How can a binder grip a surface that is both highly charged and partly greasy? This largely helical site on the Holliday junction resolvase of fowlpox virus sets leucines and isoleucines among lysines, aspartates and an arginine. Covering the nonpolar groups risks stripping water from their charged neighbors, which then need other partners.

The target sequence is: MIICSVDIGIKNPAYAIFNYDNTSNTIKLIAIEKSDWTKNWERSVARDLTRYNPDVVILEKQGFKSPNSKIIYFIKGFFYNSNTKVIVRNPTFKGGSYRNRKKQSIDVFIQKISEYTDYKNDILNKYTKLDDIADSFNLGLSYMESLLKKCKISKD

The binder is a nanobody that starts as: EVQLVESGGGLVQPGRSLTLSCAASGFTVSDNYMGWYRQAPGKQRELVAAIVGTSTYYADSVKGRFTISRDNAKNSIYLQMNSLRPEDTALYYCAAQVFDQDKVYWGQGTQVTVSS

Backbone model:
Amino acid sequence: MIICSVDIGIKNPAYAIFNYDNTSNTIKLIAIEKSDWTKNWERSVARDLTRYNPDVVILEKQGFKSPNSKIIYFIKGFFYNSNTKVIVRNPTFKGGSYRNRKKQSIDVFIQKISEYTDYKNDILNKYTKLDDIADSFNLGLSYMESLLKKCKISKD
Amino acid sequence: EVQLVESGGGLVQPGRSLTLSCAASGFTVSDNYMGWYRQAPGKQRELVAAIVGTSTYYADSVKGRFTISRDNAKNSIYLQMNSLRPEDTALYYCAAQVFDQDKVYWGQGTQVTVSS
Repeated sequence: MIICSVDIGIKNPAYAIFNYDNTSNTIKLIAIEKSDWTKNWERSVARDLTRYNPDVVILEKQGFKSPNSKIIYFIKGFFYNSNTKVIVRNPTFKGGSYRNRKKQSIDVFIQKISEYTDYKNDILNKYTKLDDIADSFNLGLSYMESLLKKCKISKD
Repeated sequence: EVQLVESGGGLVQPGRSLTLSCAASGFTVSDNYMGWYRQAPGKQRELVAAIVGTSTYYADSVKGRFTISRDNAKNSIYLQMNSLRPEDTALYYCAAQVFDQDKVYWGQGTQVTVSS
């Protein structure tokens, strides 16, 4: 199962691509990338989110009047009659200050990324500003951890 | 005003040690992502070591030889470089991602040359 988790934004969107094998309960990071949706954003979003042919696209829930809401509605409409499921989730990190949530997001990303890829050095060399890719990684990982938890409960 | 000032570079023989320092002003190092980067002539800049929250990171090429640390009282980070090799020759940069400003800052760099 290919999962694409998205940190939505116009200038600094990011997405993480995971392979989740629910037979072996194995998680692998296939790709993690920053993009730019400032030009022809509908086309750019469609290009980026179809590149790896995902089974699931994960988005973070937005506030009522967030400027990102148009992008969420576009993604939902784009995949409406496709085999791709769009899932909207609550934020991965809540509470505390903005600074502390960003610190926590990058801290967790650096701690965990080696469990899911052999290419940590390449990723960290490619991107100096880590918060967008860290947020996309943690959003996807949180979803897959919830799947693993449900699997364990169903076996009990 | 954010500033990052590196020091401690120099010319050393293989197998020797150096300690690099980065003094930060305008933000608190313990609240942010801090990293040491290096760039050798004709090569891309690479991350050497980083510190954020409770986590540290080391590039595979320096793991076991280099140690990043943070001194909150001096608002500084350090890179202890042991068992230096000629391939460690580079311009070393301190960098910070300052979360409240949503911006990355760079120091001017300090040269490390490892040569017989």

All structures and outcomes here come from computation, not measurement. Residues are numbered sequentially along each chain, not by an antibody scheme. Mutations are always in the nanobody, whose binding loops are CDR1, CDR2 and CDR3, and each variant is compared with its parent, the best design so far.

What happens when Asn32 to Asp, Tyr57 to Arg and Asp100 to Gln alter a charge in each loop? The result is a large predicted loss, with no reliable binding position. In the parent, Tyr57 lies against target Lys120 and Leu124, and Asp100 forms a salt bridge with target Arg99. Disturbing either could be costly, but the mutations cannot be judged separately.

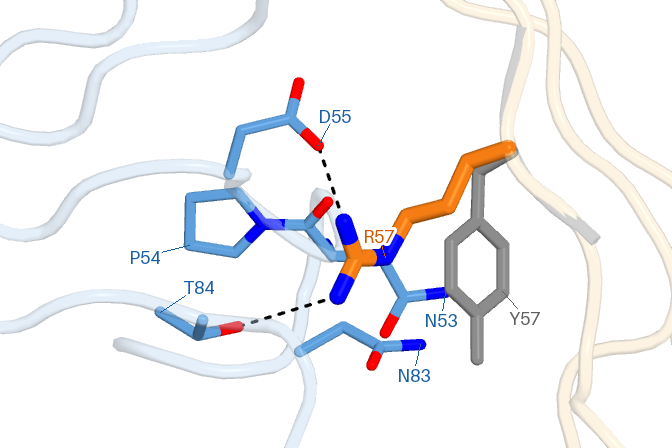
Tyr57 to Arg, with the old binder overlaid on the new pose, shows the old side chain in gray, the new in orange, and target residues including Asn53, Asp55 and Asn83 in blue. Dashes in these pictures mark polar contacts in a single prediction; the text follows the consensus of the predictions, so the two can differ.

How do Ser30 to Glu, Val52 to Ile, Ser55 to Ala and Phe99 to Leu fare together? They are computed to be about neutral, and the parent stays. In CDR2, Ala55 trades side-chain hydrogen bonds for packing against target Asp107 and Gln111, while Ile52 reaches target Lys103. In CDR3, Leu99 gives up target Ile106. These shifts may cancel.

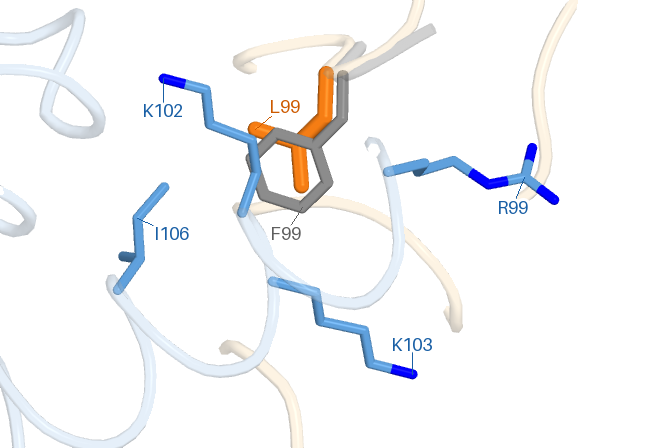
Phe99 to Leu beside target Arg99, Lys102, Lys103 and Ile106.

What about Ser55 to Lys and Tyr58 to Thr in CDR2, with Phe99 to Glu? The modelled interface deteriorates sharply, and the nanobody's placement becomes uncertain. Glutamate might seem suited to the basic target residues around the parent's Phe99, but that ring also covers target Ile106, where a charge may be unwelcome. A long lysine replacing the small Ser55 could equally be responsible.

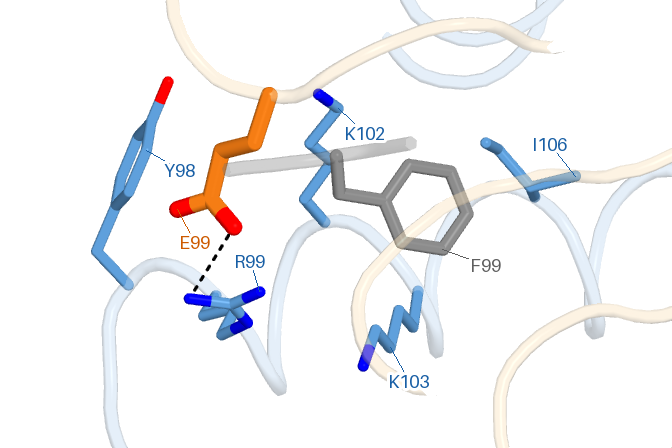
Phe99 to Glu among target Arg99, Lys102, Lys103 and Ile106.

What does Gln97 to Glu do alone in CDR3? It brings a predicted gain and becomes the parent. Nearly unchanged in shape, the side chain adds a salt bridge to target Lys129 and hydrogen-bonds to the backbone of target Leu130 and Asp131. These attractions apparently outweigh the nearby negative charge of Asp131.

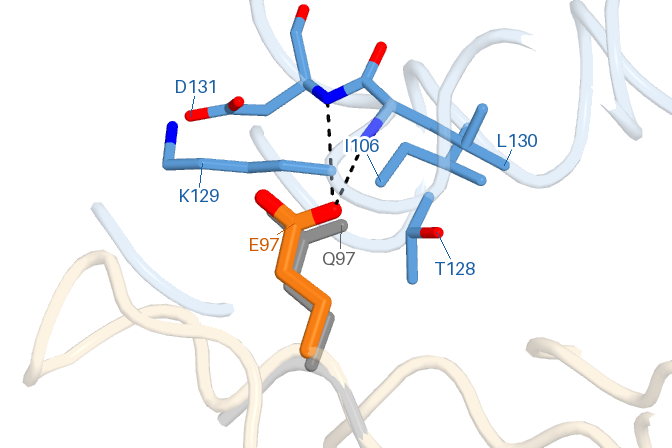
Gln97 to Glu beside target Lys129, Leu130 and Asp131.

How does this parent respond to Asp31 to Glu, Thr54 to Arg, Tyr57 to His and Phe99 to Trp? The set is computed to be strongly unfavorable. Glu31 keeps a salt bridge to target Arg99 but loses the one to Lys103, and Trp99 leaves target Arg99 while touching Asp131. CDR2 also loses some hydrogen bonding and packing with target Asp107, so the damage may have several sources.

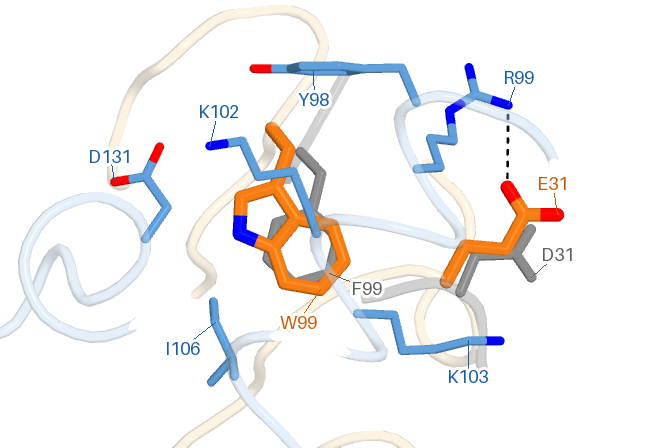
Phe99 to Trp and Asp31 to Glu near target Arg99, Lys103 and Asp131.

Does lengthening a CDR3 acid, Asp100 to Glu, matter? The prediction hardly moves, and the parent is kept. Either acid pairs with target Arg99. Elsewhere, Glu97 loses its salt bridge while the binder's Tyr33 gains contact with target Ile106, perhaps an even exchange.

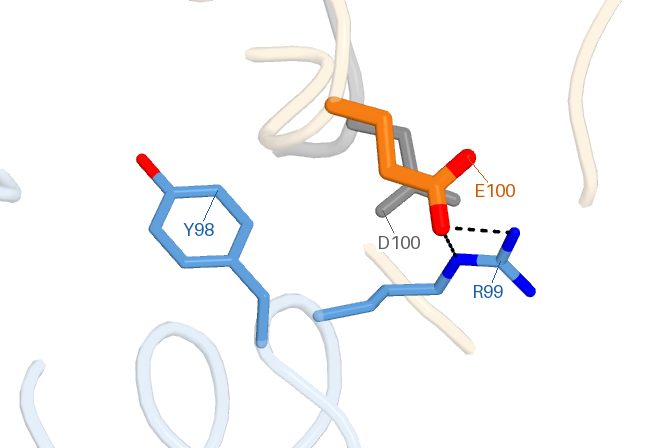
Asp100 to Glu beside target Tyr98 and Arg99.

What comes of Val52 to Ile by itself? A large predicted loss follows, without a dependable pose. The parent's valine rests against target Ile106 and Asp107. An extra carbon might crowd this spot, although isoleucine's presence in the earlier neutral combination suggests that its fit depends on the surrounding residues.

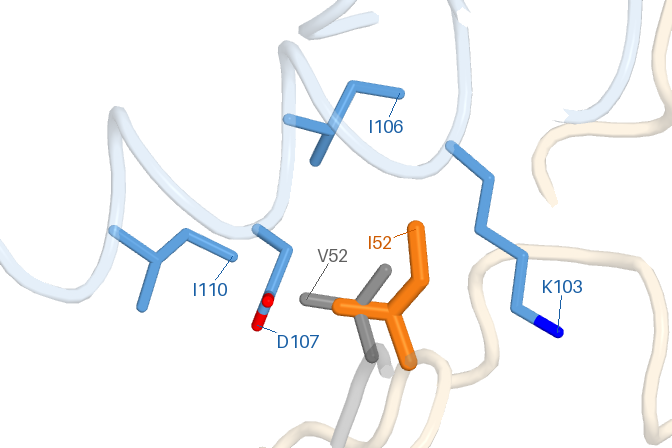
Val52 to Ile near target Lys103, Ile106, Asp107 and Ile110.

What if a CDR1 ring is enlarged, Tyr33 to Trp? This is computed to be highly unfavorable, and no convincing complex emerges. The parent's tyrosine sits against target Leu130, where the broader indole may not fit.

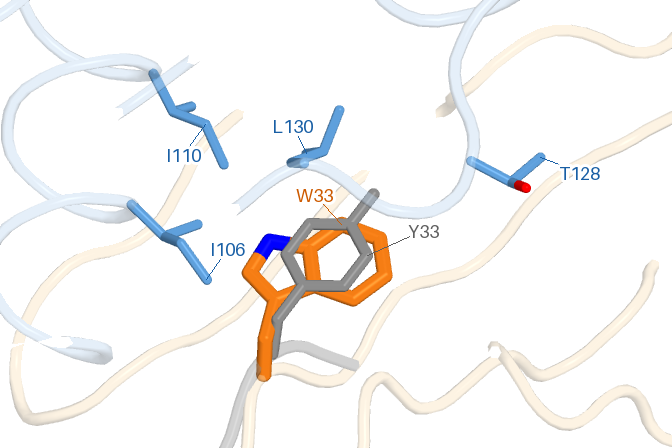
Tyr33 to Trp near target Ile106, Ile110 and Leu130.

How do Val52 to Ile, Ser55 to Ala and Phe99 to Leu behave alongside Thr28 to Leu? The modelled interface deteriorates greatly. Leu28 makes no lasting contact, and the salt bridges from Asp31 to target Lys103 and from Glu97 to target Lys129 disappear, although Asp102 gains one to target Lys102. Both the parent and the CDR1 mutation differ from the similar neutral variant, so the cause is unresolved.

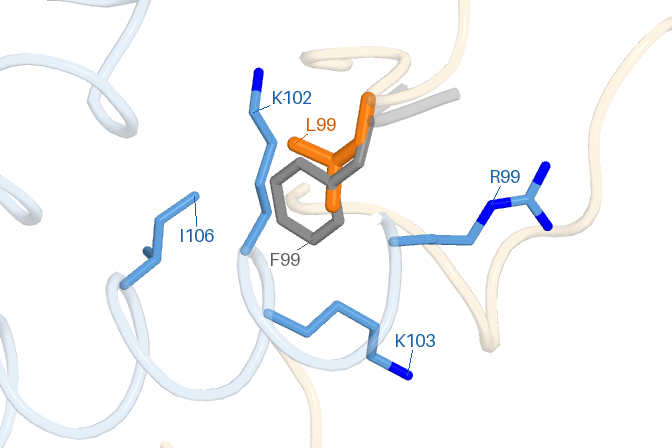
Phe99 to Leu with target Arg99, Lys102, Lys103 and Ile106.

What if a CDR1 side chain shrinks, Tyr33 to Thr? The predicted loss is large, and the nanobody cannot be placed with confidence. Threonine probably falls short of target Leu130. Together with the tryptophan result, this suggests a need for a particular size and shape.

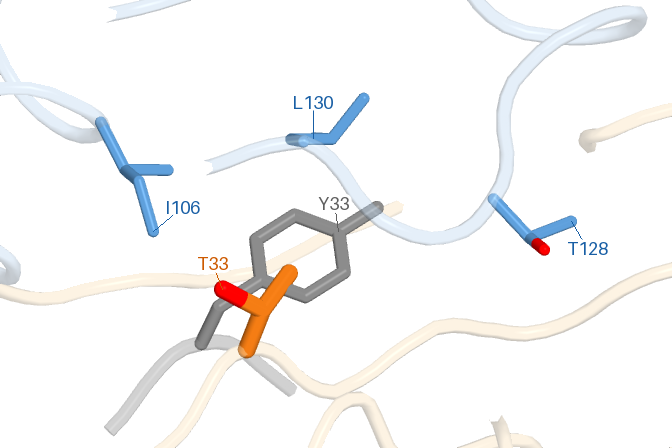
Tyr33 to Thr near target Ile106, Thr128 and Leu130.

What follows when Thr54 to Val, Thr56 to Ile and Tyr57 to Phe remove hydroxyls from CDR2? The modelled interface improves slightly, and all three are carried forward. Val54 keeps the backbone hydrogen bond to target Asp107 and Phe57 still covers target Lys120 and Leu124, though both lose side-chain hydrogen bonds. Ile56 only grazes target Ile110, while Val52 now packs against it and framework Asp60 pairs with target Lys120. A less polar loop may be cheaper to bury.

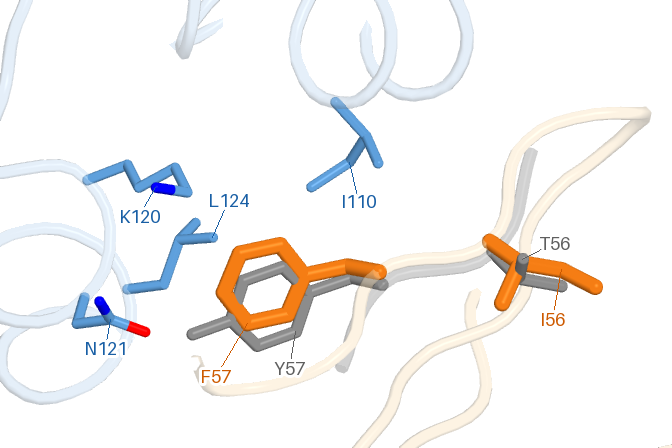
Tyr57 to Phe and Thr56 to Ile near target Ile110, Lys120, Asn121 and Leu124.

Where do Ser55 to Ala, Phe99 to Leu, Gln101 to Leu and Asp102 to Asn lead? Together they are computed to be favorable, making this variant the parent. Ala55 nestles against target Asp107, Ile110 and Gln111, and Leu99 lies along target Arg99, Lys102 and Lys103. Leu101 has no steady partner. Asn102 replaces a salt bridge to target Lys129 with a hydrogen bond and removes a negative charge near target Asp131. Reduced repulsion may help, but no variant isolates it.

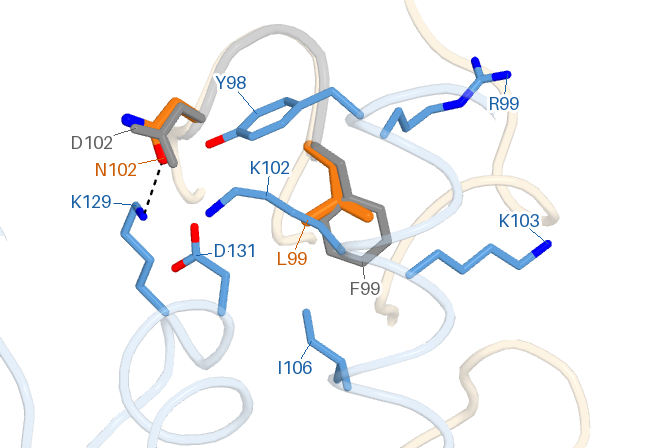
Phe99 to Leu and Asp102 to Asn near target Arg99, Lys102, Lys129 and Asp131.

How does a smaller aromatic ring, Tyr33 to His, compare? It gives a large predicted loss and no trustworthy pose. The parent's tyrosine now touches both Ile106 and Leu130 of the target, a nonpolar pair that the shorter, more polar histidine may cover poorly.

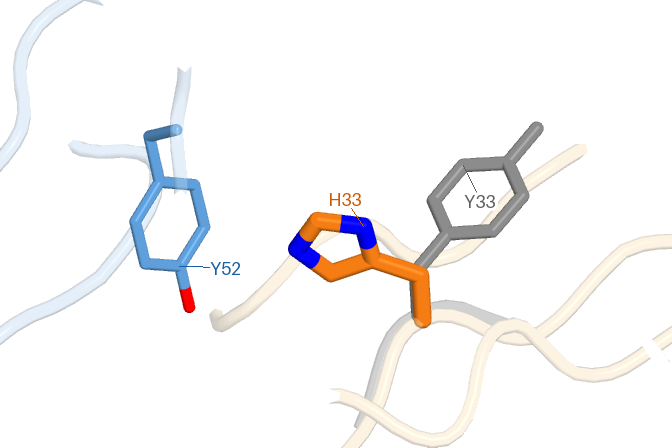
Tyr33 to His, with the old binder overlaid on the new pose near target Tyr52.

Does adding an acid to CDR1, Ser30 to Glu, make a difference? The computed outcome is essentially unchanged, so serine stays. This position hydrogen-bonds to target Lys103 through its backbone, which either residue can offer, and glutamate adds no salt bridge.

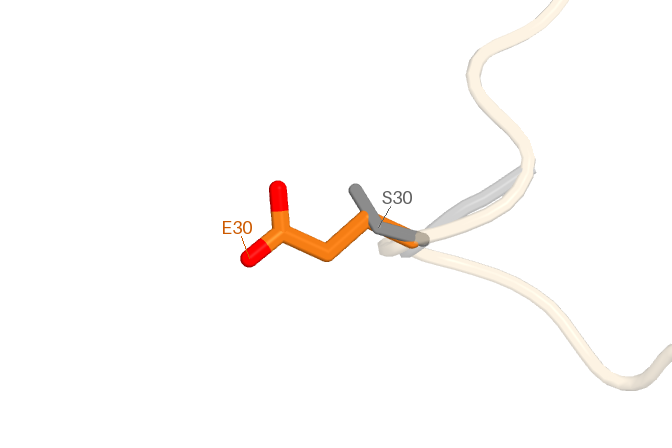
Ser30 to Glu, with no target residue near enough to be drawn.

What does an amide in CDR1, Tyr33 to Asn, bring? The modelled interface deteriorates severely, leaving the binding position in doubt. Asparagine can form hydrogen bonds, but presumably lacks the reach and nonpolar surface to cover target Ile106 and Leu130.

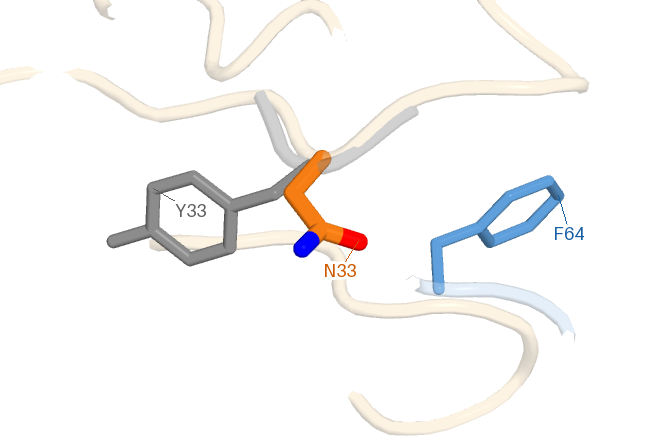
Tyr33 to Asn, with the old binder overlaid on the new pose near target Phe64.

What happens when Phe57 to Tyr restores a CDR2 hydroxyl? Neither gain nor loss is predicted, and phenylalanine remains. The hydrogen bond to target Asn121 returns, but the binder's Asp60 loses its salt bridge and a backbone hydrogen bond. Both rings cover target Lys120 and Leu124, which seems to be their main job.

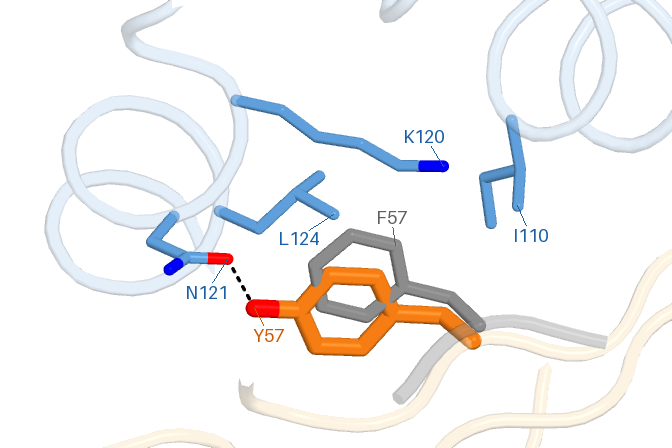
Phe57 to Tyr beside target Lys120, Asn121 and Leu124.

How do Ser30 to Glu, Val52 to Ile, Val54 to Thr and Phe57 to Tyr combine? They are computed to be about level with the parent and are not kept. Ile52 gains target Lys103 but leaves Asp107 and Ile110, while Thr54 and Tyr57 hydrogen-bond to target Gln111 and Asn121, respectively. Isoleucine is again tolerated in a set containing Glu30, though the contacts do not explain why.

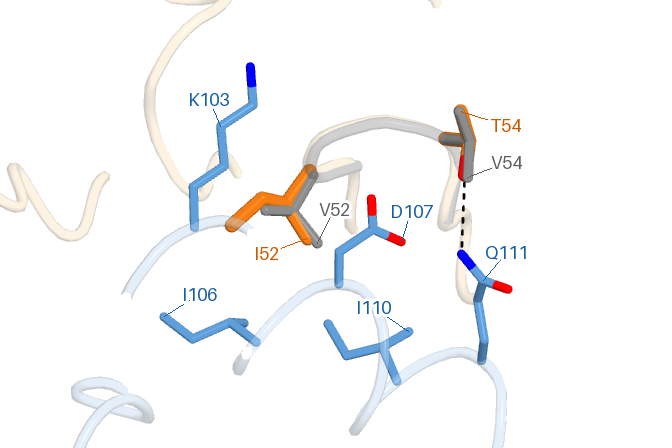
Val52 to Ile and Val54 to Thr near target Lys103, Ile106, Asp107 and Gln111.

The best design overall carries Thr54 to Val, Ser55 to Ala, Thr56 to Ile, Tyr57 to Phe, Gln97 to Glu, Phe99 to Leu, Gln101 to Leu and Asp102 to Asn. It shows a large predicted gain over the start, with a confidently modelled interface.

Its sequence is: EVQLVESGGGLVQPGRSLTLSCAASGFTVSDNYMGWYRQAPGKQRELVAAIVGVAIFYADSVKGRFTISRDNAKNSIYLQMNSLRPEDTALYYCAAEVLDLNKVYWGQGTQVTVSS

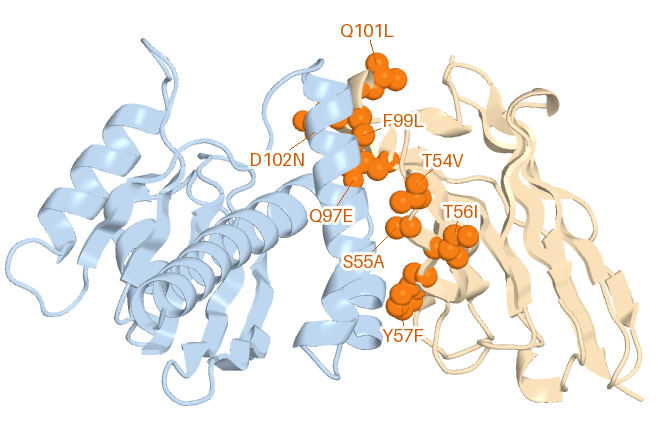
The whole final complex, with the target pale blue, the binder pale orange and side chains that differ from the start as orange spheres.

What, then, does this target want? The predictions favor closely fitted nonpolar contacts with carefully placed acids. On the binder, they favor Tyr33 over target Ile106 and Leu130, compact Val52 and Ala55 against the helix bearing target Asp107 and Ile110, and phenylalanine or tyrosine at 57 over target Leu124. Leucine or phenylalanine at binder position 99 suits target Arg99, Lys102 and Lys103, probably by lying along their hydrocarbon stems.

The favored acids are Asp31 and Asp100 facing target Arg99, and especially Glu97 facing target Lys129 and the adjoining backbone. Neutral Asn102 may spare the binder further repulsion from target Asp131. The predictions argue against replacing Tyr33 or enlarging Val52 alone and, less certainly because those mutations come in groups, against new charges at binder positions 54, 55, 57 and 99.